Q: What surface of the target does this binder cover?

A: The target is dihydrofolate reductase from Lactobacillus, and the binder is a helical miniprotein of 79 residues. It covers a patch of loops and adjoining helices, where leucines, prolines and aromatic rings lie among basic side chains. Every structure and binding outcome here comes from computation, not from experiment.

Q: The target sequence is: MIRFIWAEDEDGCIGYRGALPWHLPADLKHFKELTSNHIIVMGRKTFDSFPGLLPKRKHIILSTNPILQRRYQDNSRVKVFSQIKQLKNWIEDHTEETIDIIGGAEVFKEFKDDVDVLEKTKIHHIFKCDTWMPELKYEDFKLVNSESHRPDENNKFDYDFLEYKRI

The starting binder is: MNLEEKIDILKDFIGLLVDDKELLEEAKTIFASEGKKALKKITPEERKNEKIQKKVMKELDEVAEELIKEALKREKEKQ

Here is the predicted structure of the unmutated complex.
């Protein structure tokens, strides 16, 4: 099963200058709860945004950087693919697993026709942006869950956790 | 990026890496206190100095790293 796990603003923004344009701890907690004990798939820039390996997750990284491959070649929690075809073949051999694609935009684009479940956080604000979520065919999905959240002491924006399933 | 934003980012990193709810809140509380102390030690003029900012950010990185390591060690001891 392939899932997309991401947060976007009202305009579909997912990043600015290599980072999230917002600070929303509740979304980070949500991401952690959704992805724990799953395989997580990401591009190099998304991997570099983390402070290290996330516990209880297998990290699958799309990158041509040979230093990254060498660094993790003996780590059972990390697998690096230099080519999208290699990554897609590996995913096809692990269809019984839950595979969470977590970004960036290029990786989302490569799997937009294969994804089964969308776990979207919608942040009701417009941020400064240089990276957007690829266009998805939402007509192929059904909204099956929605949780609305108002700002609090630590989370300064309105946001929704939205789950869509492919029809 | 300013020092307050750096502190917020490092609290997020602690949240990503530490699973145990009690140990997570302890580490975040200690880090927030250390962040406030670090900001109070420098003047508003010093906070604008690029060399001082880099030094304080490095100190904050080191504090966060130590807190994460201790929390992860204690998580393993609970298991």

How do they meet?

A: Mainly through the binder's first helix. Its Asp8 and Asp12 meet target His23, Phe13 and Leu17 rest on target Pro51, and Leu16 lies against target Leu28, Phe31 and Phe50. The backbone of binder Gly15 and Val18 hydrogen-bonds to target Lys32, and binder Asp19 forms a salt bridge with target Lys56.

Q: Taking that as the parent, what does L17V do in the first helix?

A: It is predicted to be tolerated, with no real change, so the parent stays. The smaller valine touches target Pro55 instead of Pro51, while binder Leu10 reaches target Pro51 and binder Phe13 gains target Gly52 and Leu54. These shifts may balance out.

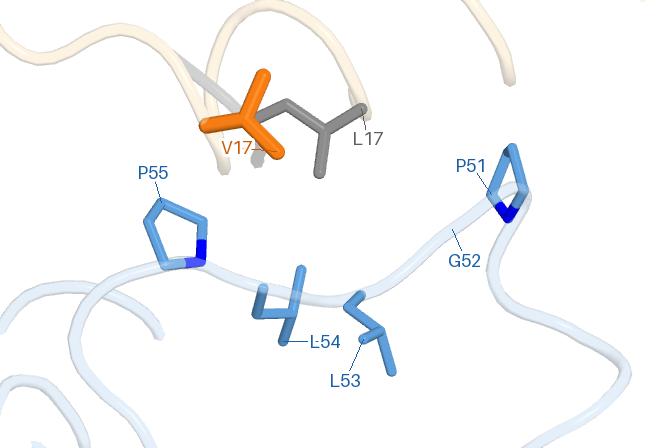
L17V beside target Pro51 through Pro55, with the old side chain gray, the new one orange and target residues blue. Throughout, dashed lines are the polar contacts of just the one model drawn; some don't hold up in repeat predictions, and the text doesn't count them.

Q: What about F13M, a turn earlier?

A: This substitution is expected to hurt. Phenylalanine lies on target Pro51, whereas the methionine variant cannot be placed reliably. Aromatic rings stack well on proline, and this particular parent may depend on that contact.

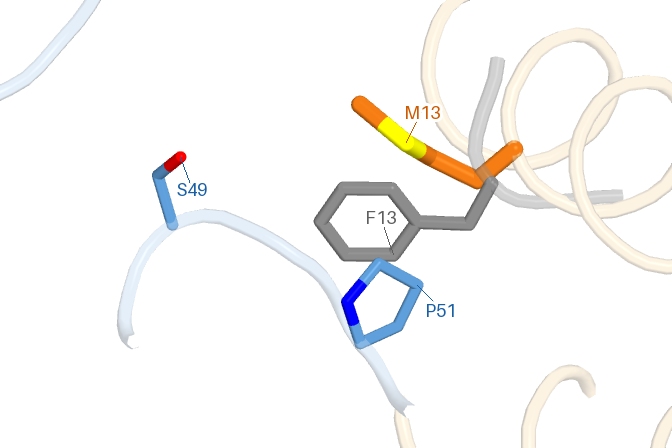
F13M near target Ser49 and Pro51.

Q: And F13V?

A: It too is predicted to be damaging, and Phe13 stays. No dependable binding arrangement emerges, though a short, branched valine plausibly cannot replace the ring against target Pro51.

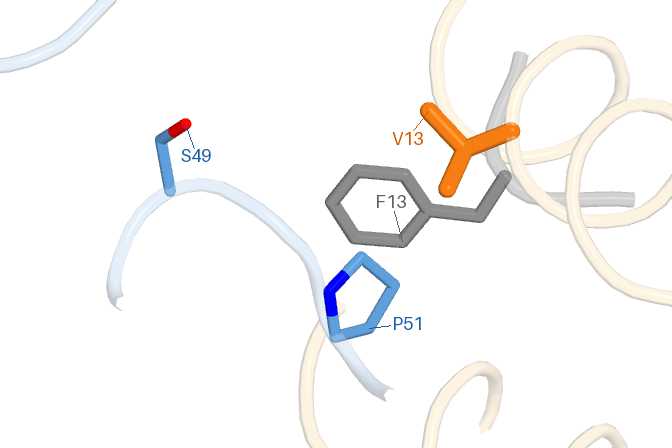
F13V near target Ser49 and Pro51.

Q: How does L17Y fare?

A: It is predicted to be advantageous and becomes the parent. Where leucine touches only target Pro51, tyrosine lies along Pro51, Gly52, Leu53, Leu54 and Pro55, and hydrogen-bonds to the Gly52 backbone. A flat ring with a polar tip seems to suit a loop offering both nonpolar surface and exposed backbone. Elsewhere, binder Met1 gains target Pro21, binder Leu10 gains target Pro51, and target Leu28 now meets binder Phe13 instead of Asp12.

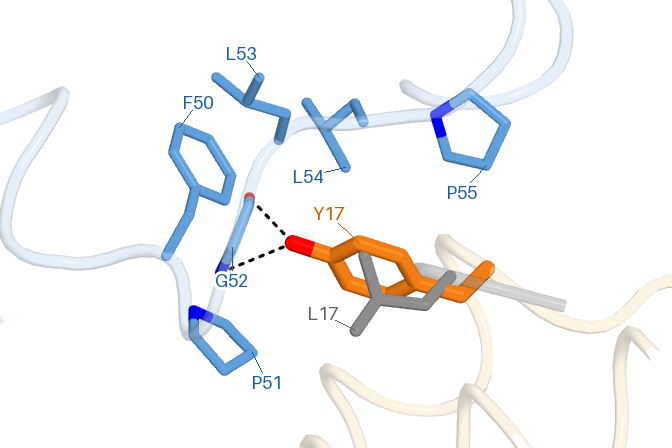
L17Y beside target Phe50 through Pro55.

Q: What happens with M1N, at the binder's amino terminus?

A: The prediction is neutral, and Met1 is retained. Methionine sits on target Pro21, while asparagine only grazes target Tyr16, and binder Phe13 picks up target Leu20. The terminal contact appears to contribute little.

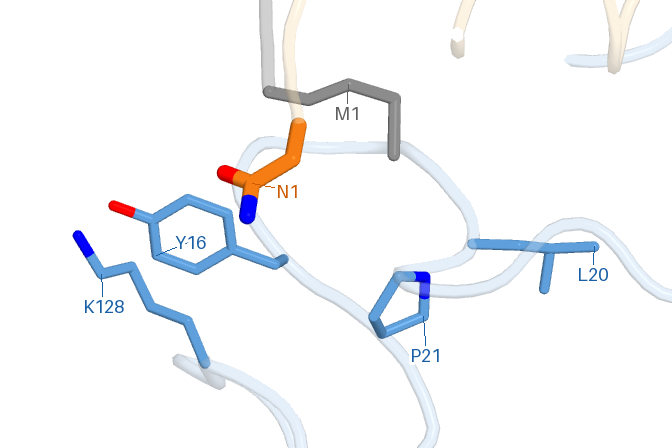
M1N with target Tyr16, Leu20, Pro21 and Lys128.

Q: What does Y17I do?

A: It is predicted to be severely damaging. The variant has no trustworthy placement on the target. Isoleucine lacks both the ring that covers the target's Pro51 loop and the hydroxyl suited to bonding with its backbone, which probably accounts for the loss.

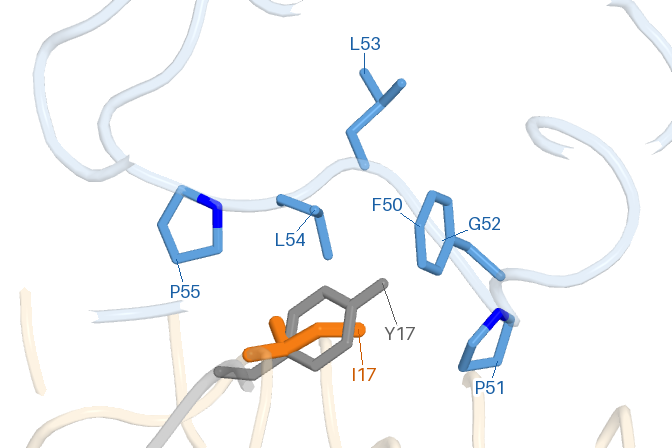
Y17I beside target Phe50 through Pro55.

Q: And D12E, in the first helix?

A: It is predicted to be tolerated without benefit, so it is not carried forward. Aspartate hydrogen-bonds to target His23 and touches both His23 and Pro25; the longer glutamate keeps only Pro25. That hydrogen bond seems dispensable in this parent.

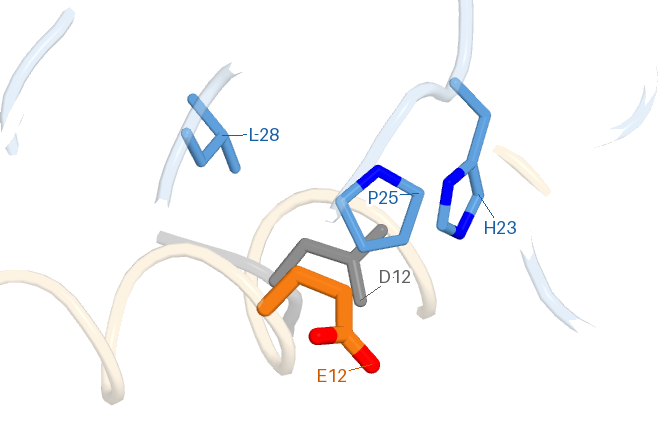
D12E with target His23, Pro25 and Leu28.

Q: How about Y17W?

A: Tryptophan is expected to hurt, and Tyr17 stays. Tyrosine's fit along the target loop gives way to an uncertain complex. Aromatic character alone is apparently insufficient: the bulkier indole may fit poorly or fail to reproduce the bond to target Gly52.

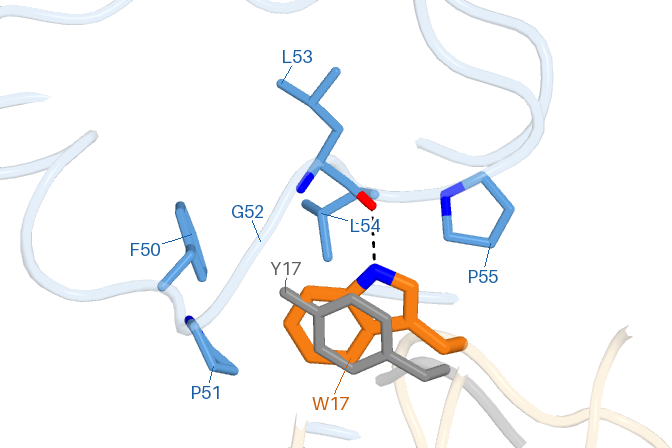
Y17W beside target Phe50 through Pro55.

Q: What does I9H do, earlier in that helix?

A: It is expected to help, and this variant becomes the parent. Isoleucine only brushes target Leu20 and Trp22, whereas histidine settles against target His23 and Leu28. Its polar ring may better match this partly polar patch. The predicted gain comes even though binder Asp12 stops packing against target His23 and binder Leu16 loses target Phe31.

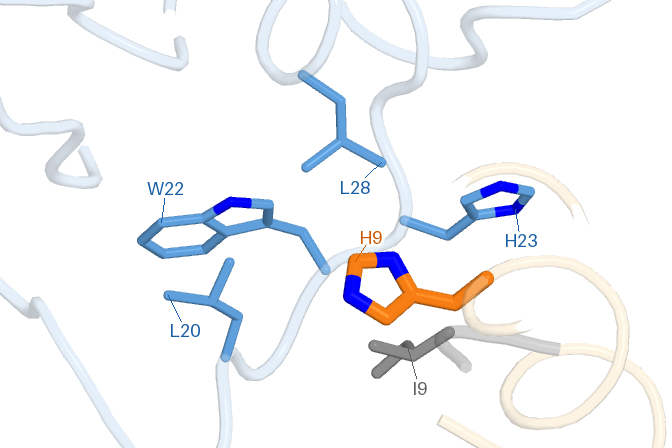
I9H among target Leu20, Trp22, His23 and Leu28.

Q: What about F13M/E65R, which changes the first and fourth helices together?

A: The pair is predicted to be strongly advantageous, and both substitutions enter the parent. Met13 touches target Leu28, Phe50 and Pro51, just as phenylalanine does. Glu65 hardly reaches target Pro51, but arginine lies against it and hydrogen-bonds to the backbone of target Phe50. Target His23 also gains a hydrogen bond from binder His9 and packing from binder Asp12.

Arginine's reach and hydrogen-bond donors suit exposed backbone, but neither substitution can take the credit alone. Since F13M by itself is expected to hurt the starting binder, its effect probably depends on its surroundings.

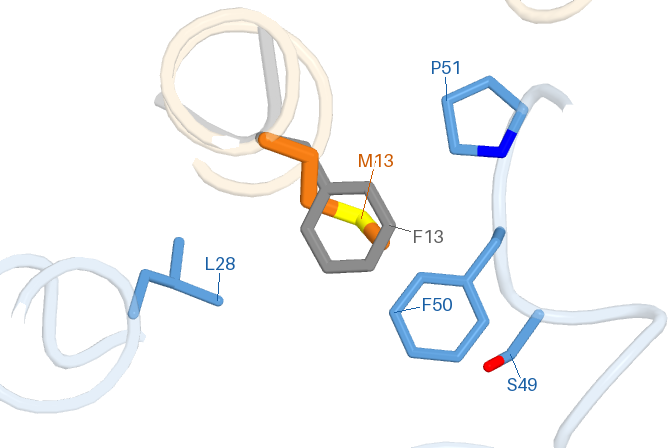
F13M with target Leu28, Ser49, Phe50 and Pro51.

Q: What does the charge reversal E5K do?

A: It is predicted to be damaging. Either side chain, early in the first helix, only skims target His23, yet the distant binder Arg65 loses its bond to target Phe50. The local contacts do not explain this result.

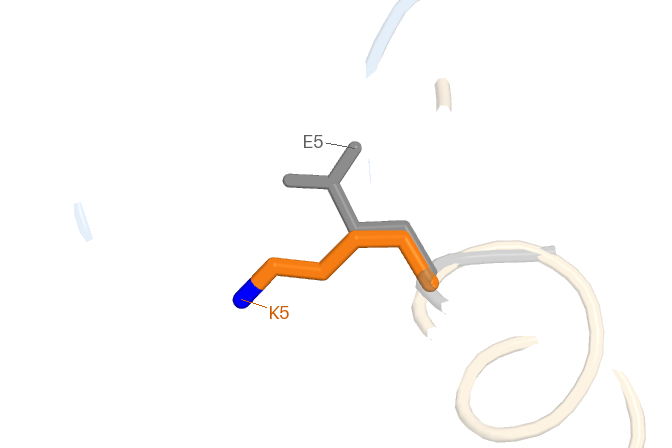
E5K, with no target residue close enough to be drawn.

Q: And D12E/I68V?

A: Together they are expected to hurt. Glu12 still touches target His23 and Pro25 but lacks aspartate's hydrogen bond. In the fourth helix, the shorter Val68 loses isoleucine's contact with target Pro51. Binder Asp8 now bonds to target His23, and binder Arg65 shifts its bond from the backbone of target Phe50 to that of Pro51. With D12E neutral in an earlier parent, the lost packing at 68 is a plausible cause, though it is not isolated.

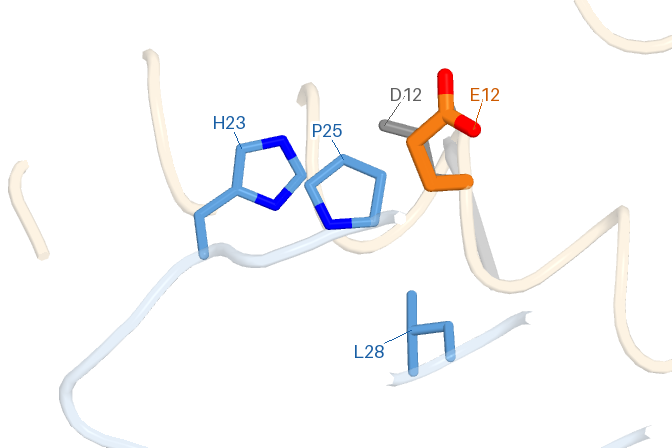
D12E with target His23, Pro25 and Leu28.

Q: How does D12M compare with the parent?

A: The substitution is predicted to be damaging. Methionine touches target Leu20, His23 and Leu28, giving up Pro25 and the hydrogen bond to His23. Binder His9 loses its own bond to that histidine, binder Met1 moves from target Trp22 and His23 to Gly18 and Ala19, and binder Glu5 meets target Arg17. This suggests that the helix shifts into a less favorable position.

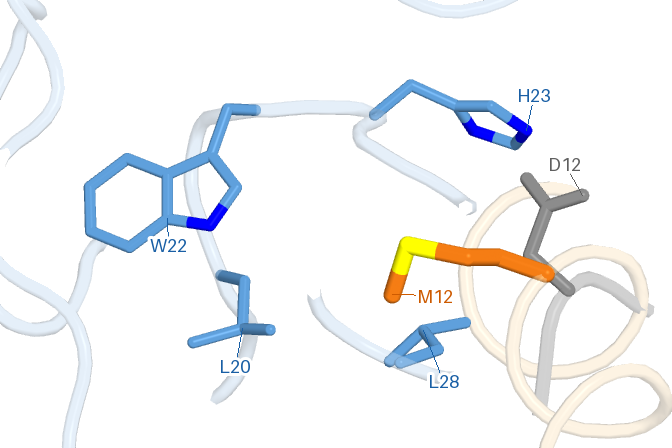
D12M near target Leu20, Trp22, His23 and Leu28, with the old binder laid onto the new pose.

Q: What about H9Q/R65E?

A: This variant is expected to hurt. Gln9 still touches target His23, but bonds to the Trp22 backbone instead and leaves Leu28. Glu65 loses the bond to target Phe50 and scarcely reaches Pro51. Binder Met13 also loses target Pro51, and binder Asp12 no longer packs against target His23. Either substitution could be responsible.

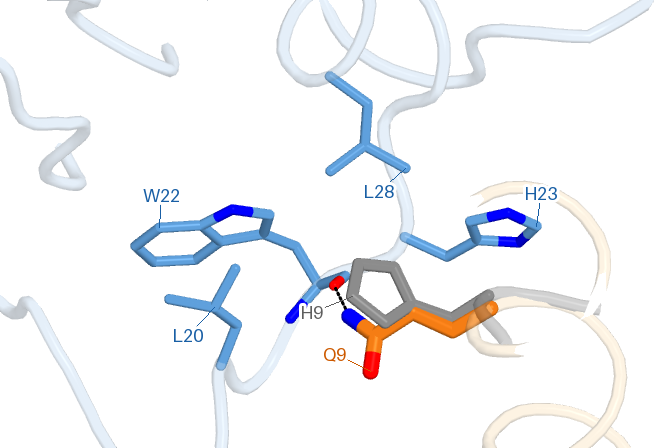
H9Q among target Leu20, Trp22, His23 and Leu28.

Q: And D12W/R65L?

A: The pair is predicted to be tolerated, about level with the parent, which stays. Trp12 loses the hydrogen bond to target His23 but spreads over His23, Pro25 and Asn154, while binder Asp8 bonds to that histidine instead. Leu65 loses the bond to target Phe50 and only grazes Pro51 and Gly52, and binder Ile68 leaves target Pro51. Gains at one site may offset losses at the other.

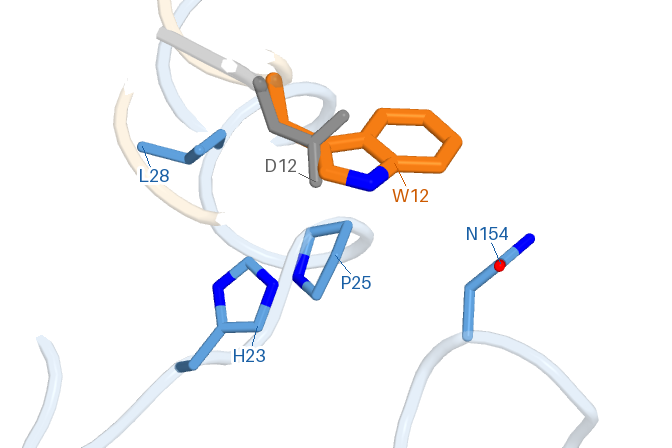
D12W with target His23, Pro25, Leu28 and Asn154.

Q: What does H9Q do alone?

A: It is predicted to be damaging, even with binder Arg65 in place. Glutamine again trades the bond to target His23 for one to the Trp22 backbone and loses Leu28, and binder Asp12 and Met13 lose the same packing as in the paired variant. Polarity alone seems insufficient here, so the shape of histidine's ring probably matters.

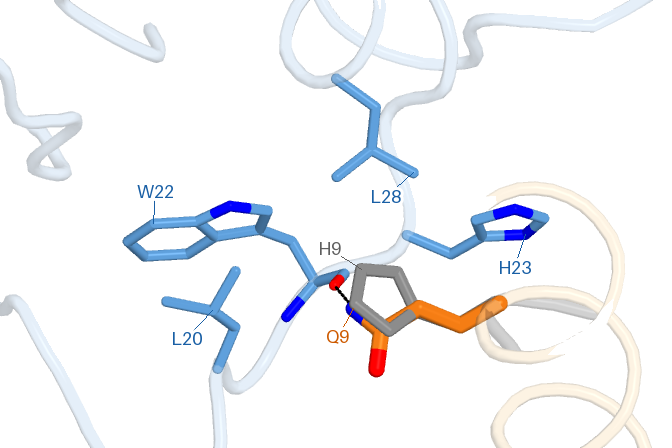
H9Q with target Leu20, Trp22, His23 and Leu28.

Q: How about E5L?

A: Leucine is expected to hurt, so Glu5 stays. Glutamate skims target His23, and leucine does little more against Pro21 and His23. Meanwhile binder Met1 shifts its packing from target Trp22 and His23 to Pro21, and binder His9 loses its bond to target His23. The cost may be indirect, through how the helix sits.

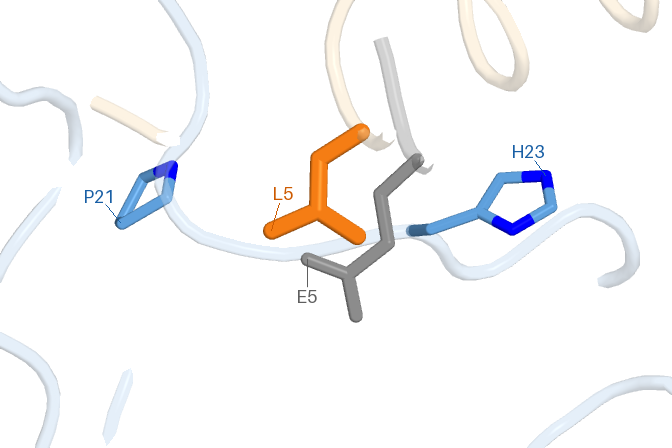
E5L near target Pro21 and His23.

Q: Which variant is best overall?

A: The one carrying I9H/F13M/L17Y/E65R. It is predicted to bind far better than the starting binder, with a confidently modelled interface.

Its sequence is: MNLEEKIDHLKDMIGLYVDDKELLEEAKTIFASEGKKALKKITPEERKNEKIQKKVMKELDEVARELIKEALKREKEKQ

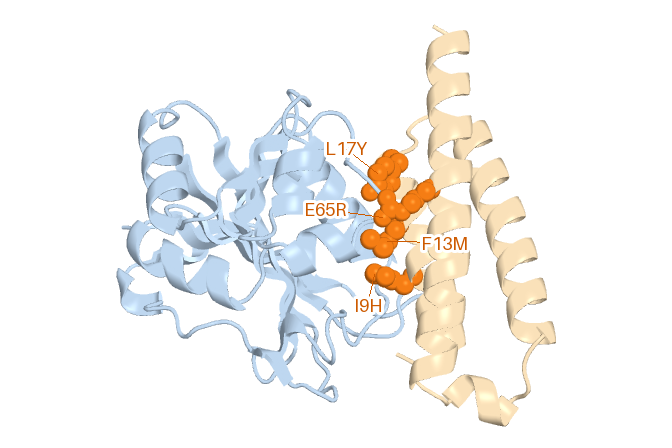
The whole complex, with the target pale blue, the binder pale orange and the side chains of I9H/F13M/L17Y/E65R as orange spheres.

Q: What does this target want from a binder?

A: The predictions favor tyrosine at binder position 17, covering the target's Pro51 to Pro55 loop and bonding to its backbone, and histidine at binder position 9, against target His23 and Leu28. With those present, they favor Met13 and Arg65 as a pair around target Phe50 and Pro51. Binder Ile68 adds nonpolar contact there and seems worth keeping.

Other binder positions support the modelled interface but are never varied. Leu10, Leu16 and Leu72 supply nonpolar packing, the backbone of Gly15 and Val18 bonds to target Lys32, Asp19 pairs with target Lys32 and Lys56, and Glu50 pairs with target Arg17.

On the binder, the predictions disfavor isoleucine or tryptophan in place of Tyr17, glutamine at 9, methionine at 12, lysine or leucine at 5, and valine or methionine at 13 as a lone change to the starting sequence. They allow some latitude at 1 and 12, and most clearly favor rings at 9 and 17 that both pack and hydrogen-bond.